The target was a bacterial lysozyme.

Target sequence: MRTSQKGIDLIKEFESLHDGDLKKPGLQPKMDPVGIWTEGYGRAMRDDKGNFLKGAGNKAVAEKRATIHTEKEAEDALRQDLAVYENIVAKKINIPITQNQFDALVSHTYNTGGSDGLFKLVNDRAPRASIRDWFLTKYITAQGVKLNGLVRRRKAEADLFFSK

Starting binder sequence: NRLQREAYARYSRPEVRYAFGRAFDYYEESGAGSRAAQRLARLYQQFLRGLEFSEDELELLTYLVAFARAADQ

Here is the predicted structure of the unmutated complex.
């Protein structure tokens, strides 16, 4: 099963489209606040060793390696990057689920790396209230800092999961 | 460890904590709920717990402080 446009649109809502140079035509890579070069819908760039590509000294390397210069390329790249997380959901979920449920689980897995607790609730056909509570209360904070964007994302994911 | 003590010798713990706050504010304005914001949250939890950072993670703290200083200008 592949992520539908509903799932893609949800992920795009919460992953900023990166453009590091508004003076150039098309999208350019940009460093995030911790210095990681990023392109498209939050694709972290990596060096030849697989480590994050970091720091202002790597601007030329980031520009040379960048493959995302249009919004269409950014969406195509997102669909490619989702394949790993689609496979995680497909491997972890062992009951029939709807397309909307798959999309919600892929979005959650893409953002969090995967939640065995959530997968277990789904596999057990847990009550709607239990599954919704998991979405709404887990993976929404760093200790001491409320992340309102994660709260909004988890609500959107729960709403998609339970939509028809 | 020695690498972590050397990193904090350059920046005070309150300054690092402040820099995390500025970066969380940035994500609340743009990319809220993103993978990058989730990554930042994990680094912050590690910082609050006093866990050791890898050499790569210590480098990220340097960029984080620079980000916060630039954002205040």
């Amino acid at each position: 099963m592949r992520t539908s446009q509903k799932g893609i649109d949800l992920i795009k809502e919460f992953e900023s489209l990166h453009d590091g140079d508004l003076k150039k035509p098309g999208l350019q890579p940009k460093m995030d606040p911790v210095g990681i070069w990023t392109e498209g819908y939050g694709r972290a760039m990596r060096d030849d060793k697989g480590n994050f590509l970091k720091g202002a000294g790597n601007k030329a390397v980031a520009e040379k390696r960048a493959t995302i210069h249009t919004e269409k390329e950014a969406e195509d790249a997102l669909r490619q990057d989702l394949a790993v997380y689609e496979n995680i959901v497909a491997k972890k979920i062992n009951i029939p689920i709807t397309q909307n449920q798959f999309d919600a689980l892929v979005s959650h897995t893409y953002n969090t790396g995967g939640s065995d607790g959530l997968f277990k609730l789904v596999n057990d056909r847990a009550p709607r209230a239990s599954i919704r509570d998991w979405f709404l209360t887990k993976y929404i904070t760093a200790q001491g800092v409320k992340l309102n964007g994660l709260v909004r994302r988890r609500k959107a994911e729960a709403d998609l999961f339970f939509s028809k | 460890n020695r690498l972590q003590r050397e990193a904090y010798a350059r920046y005070s713990r309150p300054e690092v904590r402040y820099a995390f706050g500025r970066a969380f504010d940035y994500y609340e304005e743009s990319g809220a709920g993103s993978r990058a914001a989730q990554r930042l949250a994990r680094l912050y939890q590690q910082f609050l717990r006093g866990l050791e950072f890898s050499e790569d993670e210590l480098e990220l703290l340097t960029y984080l402080v620079a980000f916060a200083r630039a954002a205040d200008q």

All structures and outcomes described here were predicted by computer, and none was measured.

The first mutant combined R35F and D56W, and its predicted binding was greatly reduced. In the starting binder, Arg35 on helix 3 had lain against the target's Glu15 and Tyr110, hydrogen bonding to Tyr85 and the Tyr110 backbone. Asp56, on binder helix 4, had formed a salt bridge with target Lys54. The aromatic replacements were chemically unsuited to these roles, and the mutant could not be placed reliably on the target. Either edit could have been responsible. The starting design remained the running best.

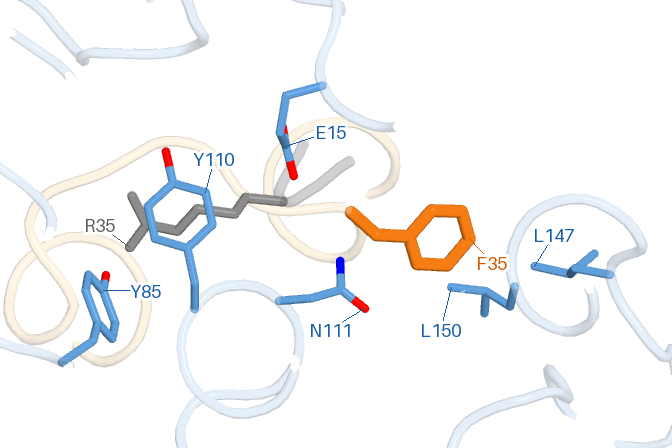
R35F is shown with the old side chain in gray, the new one in orange, and target residues including Glu15, Tyr85 and Tyr110 in blue. Each close-up shows one of several predicted models, with close polar atoms joined by dashes; some don't hold up in repeat predictions, and the text doesn't count them.

A32G and L60A together improved predicted binding, making this mutant the running best. Binder position 32, in the loop before helix 3, only grazed the target before and after. On helix 4, Leu60 had touched target Val34, Ile36 and Lys54, whereas the shorter alanine reached only Val34. Elsewhere, binder Arg35 and Gln38 gained contact with target Asn111, and binder Gly31 moved its backbone hydrogen bond from target Ser16 to Arg152. Smaller residues may have let the binder settle differently.

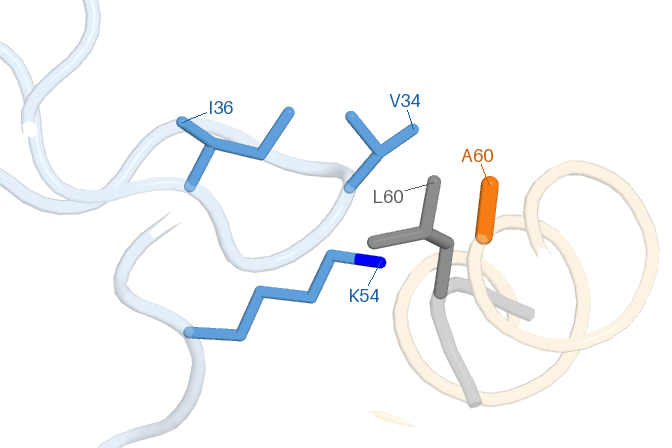
L60A is shown beside target Val34, Ile36 and Lys54.

Predicted binding improved with A7F, which was carried forward. Neither alanine nor phenylalanine at this helix 1 position made a lasting contact with the target, and binder Tyr44, Gln45 and Leu48 lost packing around target Ala142 and Gln143. The contacts did not explain the gain.

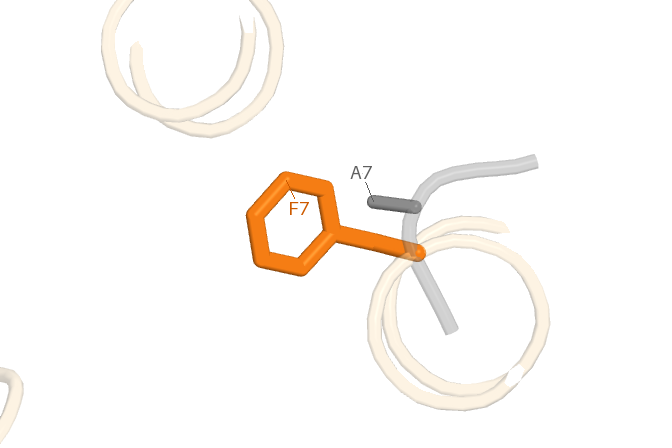
A7F is shown with no target residue near enough to draw.

Pairing R35E with A41L sharply reduced predicted binding, and neither edit was kept. No dependable model of the complex emerged. Binder Ala41, on helix 3, had lacked a steady partner, while Arg35 had hydrogen bonded to target Glu15, Tyr85 and Tyr110. A glutamate there would have had less reach and might have been repelled by Glu15, although the added bulk of leucine could also have mattered.

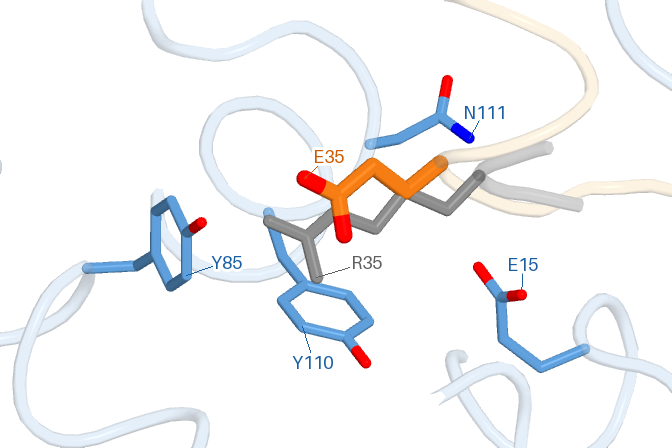
R35E is overlaid on the earlier pose beside target Glu15, Tyr85, Tyr110 and Asn111.

For the mutant carrying A36P and Y44F, predicted binding was strongly reduced, so the running best stood. Binder Ala36 and Tyr44, both on helix 3, had only brushed target Asp32 and Val145, respectively, and the mutant's placement was uncertain. Proline, which lacks a backbone amide hydrogen, may have disturbed the helix beside binder Arg35, but its effect could not be separated from the loss of the tyrosine hydroxyl.

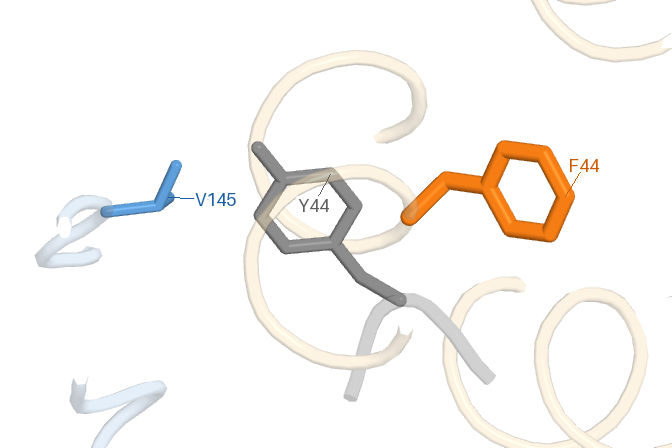
Y44F is overlaid on the earlier pose next to target Val145.

The helix 3 edits L40A, Q45G and Q46K greatly improved predicted binding, and all three entered the running best. Binder position 40 stayed in marginal contact with target Val34, while Gly45 skimmed target Val145 as well as Gln143. Lys46 rested against target Gln143, where the glutamine it replaced had made no steady contact. Other binder residues also gained partners: Tyr27 hydrogen bonded to target Asp32, Arg39 met Phe52, and Ala41 met Leu147. In exchange, binder Tyr26 lost its hydrogen bond to target Lys30, and binder Ala60 and Leu64 parted from target Val34. Such scattered changes suggested a reseating of the binder that no single edit could be credited with.

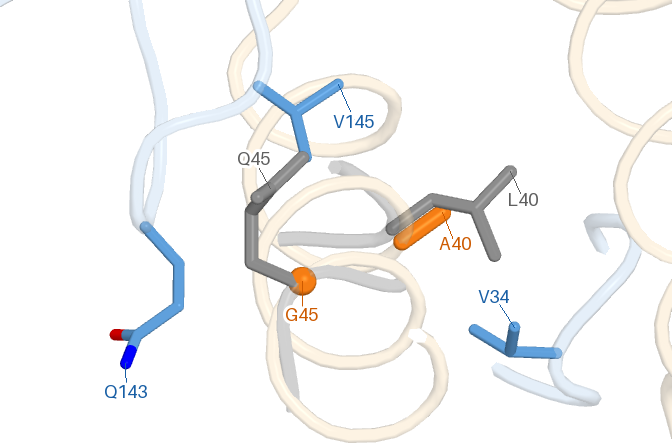
Q45G and L40A are shown near target Val34, Gln143 and Val145, with the earlier binder overlaid on the mutant's pose.

With A23S and G32P, predicted binding improved, and the mutant became the running best. Ser23, on binder helix 2, lay against target Pro33 just as alanine had. In the binder's loop, Pro32 packed against target Phe14, which glycine had scarcely reached. Binder Gly31 regained its hydrogen bond to target Ser16 and binder Leu64 met target Pro33, while binder Phe24 and Glu28 lost contacts with target Leu147 and Gly149. Proline plausibly stiffened the loop and offered a nonpolar surface to the aromatic ring, though it was not tested alone.

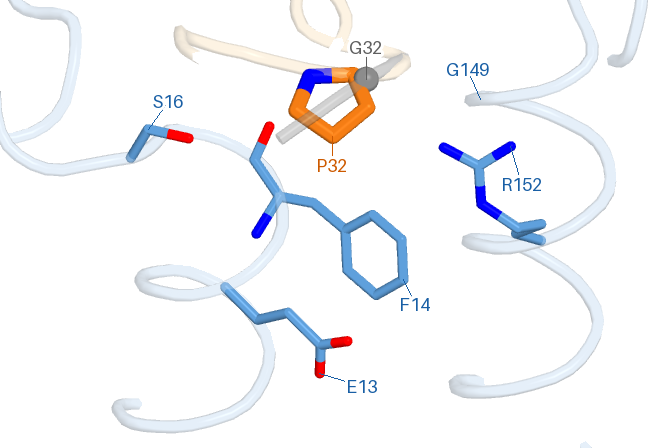
G32P is shown among target Glu13, Phe14, Ser16, Gly149 and Arg152.

A37G with L51M reduced predicted binding, and both were set aside. On binder helix 3, Gly37 lost the light touch that alanine had made on target Leu147, while loop position 51 remained at the fringe of target Gln143. New backbone hydrogen bonds from binder Ser30 and Arg35 to target Ser16 and Glu15 did not compensate. Glycine may have loosened the helix, but the contacts gave no clear cause.

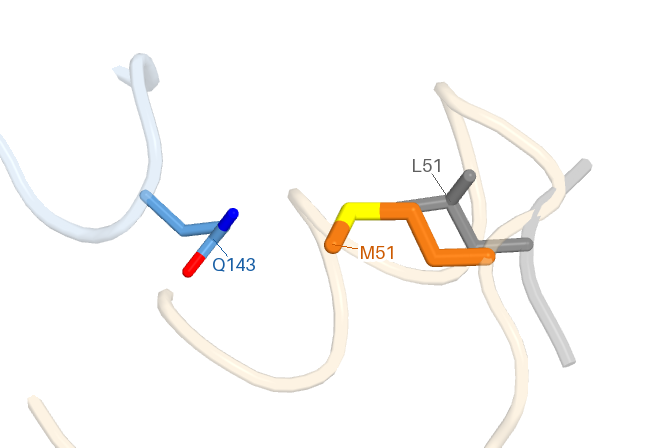
L51M is shown next to target Gln143.

A large reduction in predicted binding followed the helix 2 edits S23T and Y27K, which were dropped. Binder Thr23 still sat against target Pro33, but Lys27 kept neither the tyrosine's packing on that proline nor its hydrogen bond to target Asp32. Binder Tyr26 also left target Lys30, and binder Glu28 lost a salt bridge to target Arg152, although binder Arg39 gained one to Asp32. A flexible, charged chain seemed a poor substitute for a ring bearing a hydroxyl.

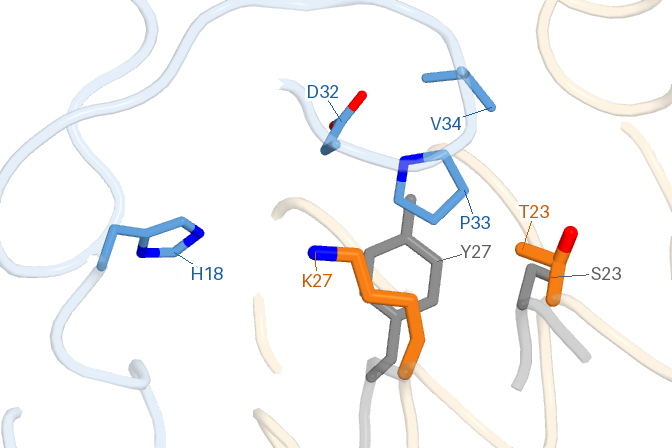
Y27K and S23T are shown with target His18, Asp32, Pro33 and Val34.

S34N alone greatly reduced predicted binding and was not retained. Ser34, in the binder's loop, had lightly touched target Phe14, Glu15, Asn111 and Arg153. Asparagine pressed against Glu15, and binder Pro32 lost its packing on target Phe14. The position apparently needed a small residue for the loop to sit closely.

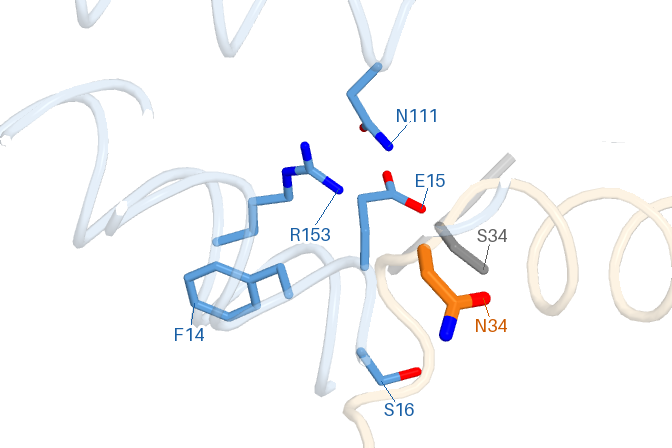
S34N is shown among target Phe14, Glu15, Ser16, Asn111 and Arg153.

R49Q left predicted binding essentially unchanged, and the running best kept its arginine. Both residues hydrogen bonded from binder helix 3 to the backbone of target Gln143, and glutamine also bonded to its side chain. A positive charge therefore seemed dispensable here.

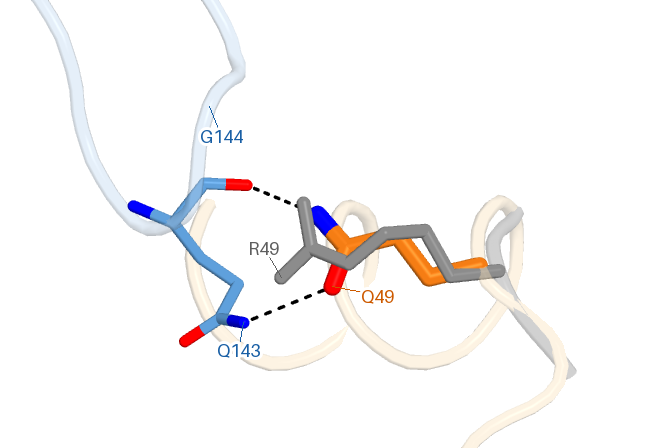
R49Q is shown beside target Gln143 and Gly144.

Predicted binding was severely reduced by D56R, and the edit was discarded. In the running best, Asp56 on helix 4 lay just within reach of target Lys54, whereas the mutant had no trustworthy bound position. Arginine probably turned attraction to that lysine into repulsion. A preference for negative charge would also fit the earlier mutant containing D56W.

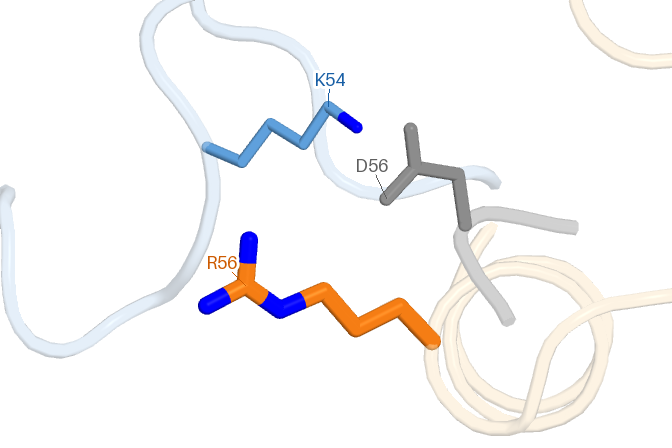
D56R is overlaid on the earlier pose near target Lys54.

Y26E and A41Q together greatly reduced predicted binding, leaving the running best in place. Tyr26, on binder helix 2, had covered target Lys30, Asp32 and Pro33, and binder Ala41 had fitted against target Leu147. The mutant could not be modelled on the target with confidence. Glutamate may have been repelled by Asp32, or the larger, polar glutamine may have suited Leu147 poorly.

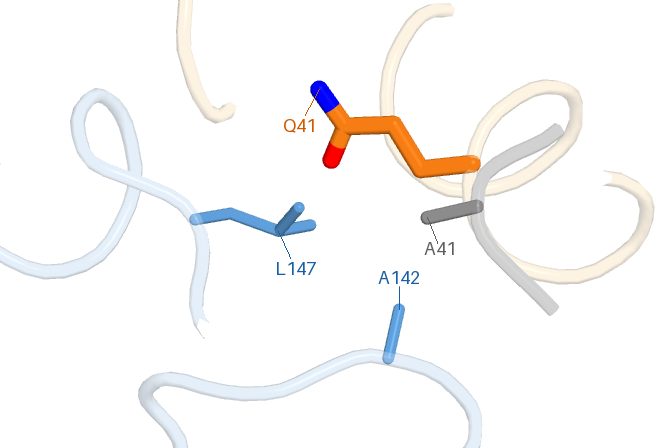
A41Q is shown with target Ala142 and Leu147.

When Y26R was combined with L51A, predicted binding was much reduced, and neither was adopted. Binder Arg26 brought a positive charge close to target Lys30 in place of the tyrosine's packing, and Ala51 lost the leucine's faint contact with target Gln143. Despite new polar contacts elsewhere, binder Tyr27, Arg39 and Leu64 lost interactions with target Asp32, Phe52 and Pro33, respectively. Loss of the ring, compounded by repulsion, was a likely cause.

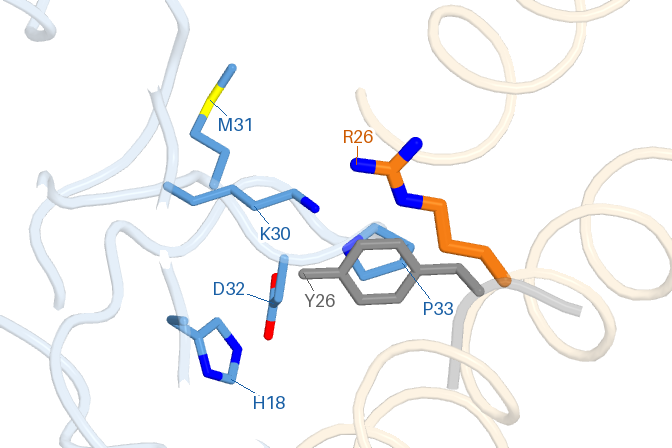
Y26R is shown beside target His18, Lys30, Met31, Asp32 and Pro33.

The helix 3 pair Q38F and R49K strongly reduced predicted binding and was rejected. Binder Gln38 had hydrogen bonded to target Asn111 and lain against Leu150; phenylalanine, unable to make that bond, contacted target Ala142 instead. Binder Lys49 bonded to the side chain of target Gln143 rather than its backbone, and binder Pro32 and Arg42 lost their packing on target Phe14 and Ala142. Since position 49 had tolerated glutamine, Q38F was the likelier cause, though a cost from lysine was not excluded.

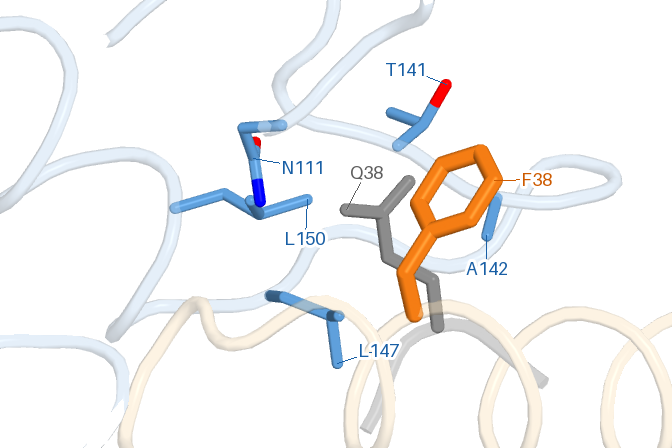
Q38F is shown among target Asn111, Thr141, Ala142, Leu147 and Leu150.

In the mutant bearing Y26R and K46Q, predicted binding was greatly reduced, and the running best was retained. The edits replaced the binder ring that had rested on target Lys30, Asp32 and Pro33 and the lysine that had met target Gln143, and no reliable complex resulted. Every mutant lacking Tyr26 had fared badly, which pointed to its importance, although each carried a second edit.

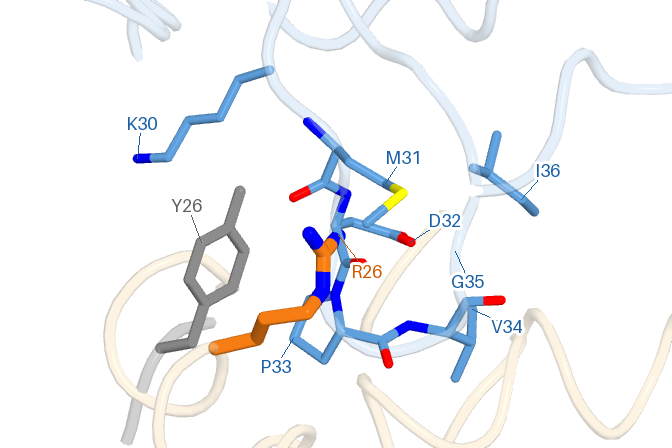
Y26R is overlaid on the earlier pose along the target segment from Lys30 to Ile36.

The best design overall was the seventh mutant, which differed from the start by A7F, A23S, A32P, L40A, Q45G, Q46K and L60A. Its predicted binding was greatly improved over the start, and its interface was modelled with confidence.

Final binder sequence: NRLQREFYARYSRPEVRYAFGRSFDYYEESGPGSRAAQRAARLYGKFLRGLEFSEDELEALTYLVAFARAADQ

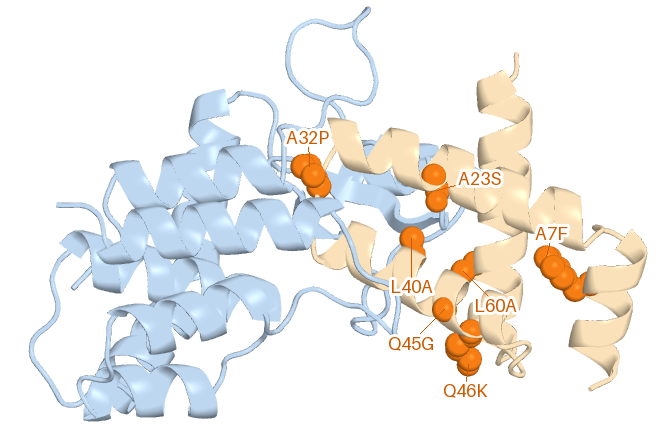
The final complex is shown with the target in pale blue, the binder in pale orange, and side chains that differ from the start as orange spheres.

The predictions favored a binder that surrounded target Pro33 with Ser23, Tyr26, Tyr27, Leu64 and Phe67, with the Tyr27 hydroxyl available to target Asp32. They favored a compact binder loop, with Pro32 against target Phe14, the Gly33 backbone bonded to target Asn111 and Arg153, and a small residue at 34. On binder helix 3, the preferred side chains were Arg35 for target Tyr85 and Tyr110, polar Gln38 for Asn111, small Ala41 for Leu147, and Lys46 with a hydrogen bond donor at 49 for Gln143. On helix 4, acidic Asp56 and Glu59 complemented target Lys54, alongside the packing of binder Tyr63. The predictions disfavored asparagine at binder position 34 and arginine at 56 outright. On the weaker evidence of combined edits, they also argued against charged replacements for Tyr26 or Tyr27, loss of Arg35 or Gln38, bulk at 41, and proline at 36 or glycine at 37.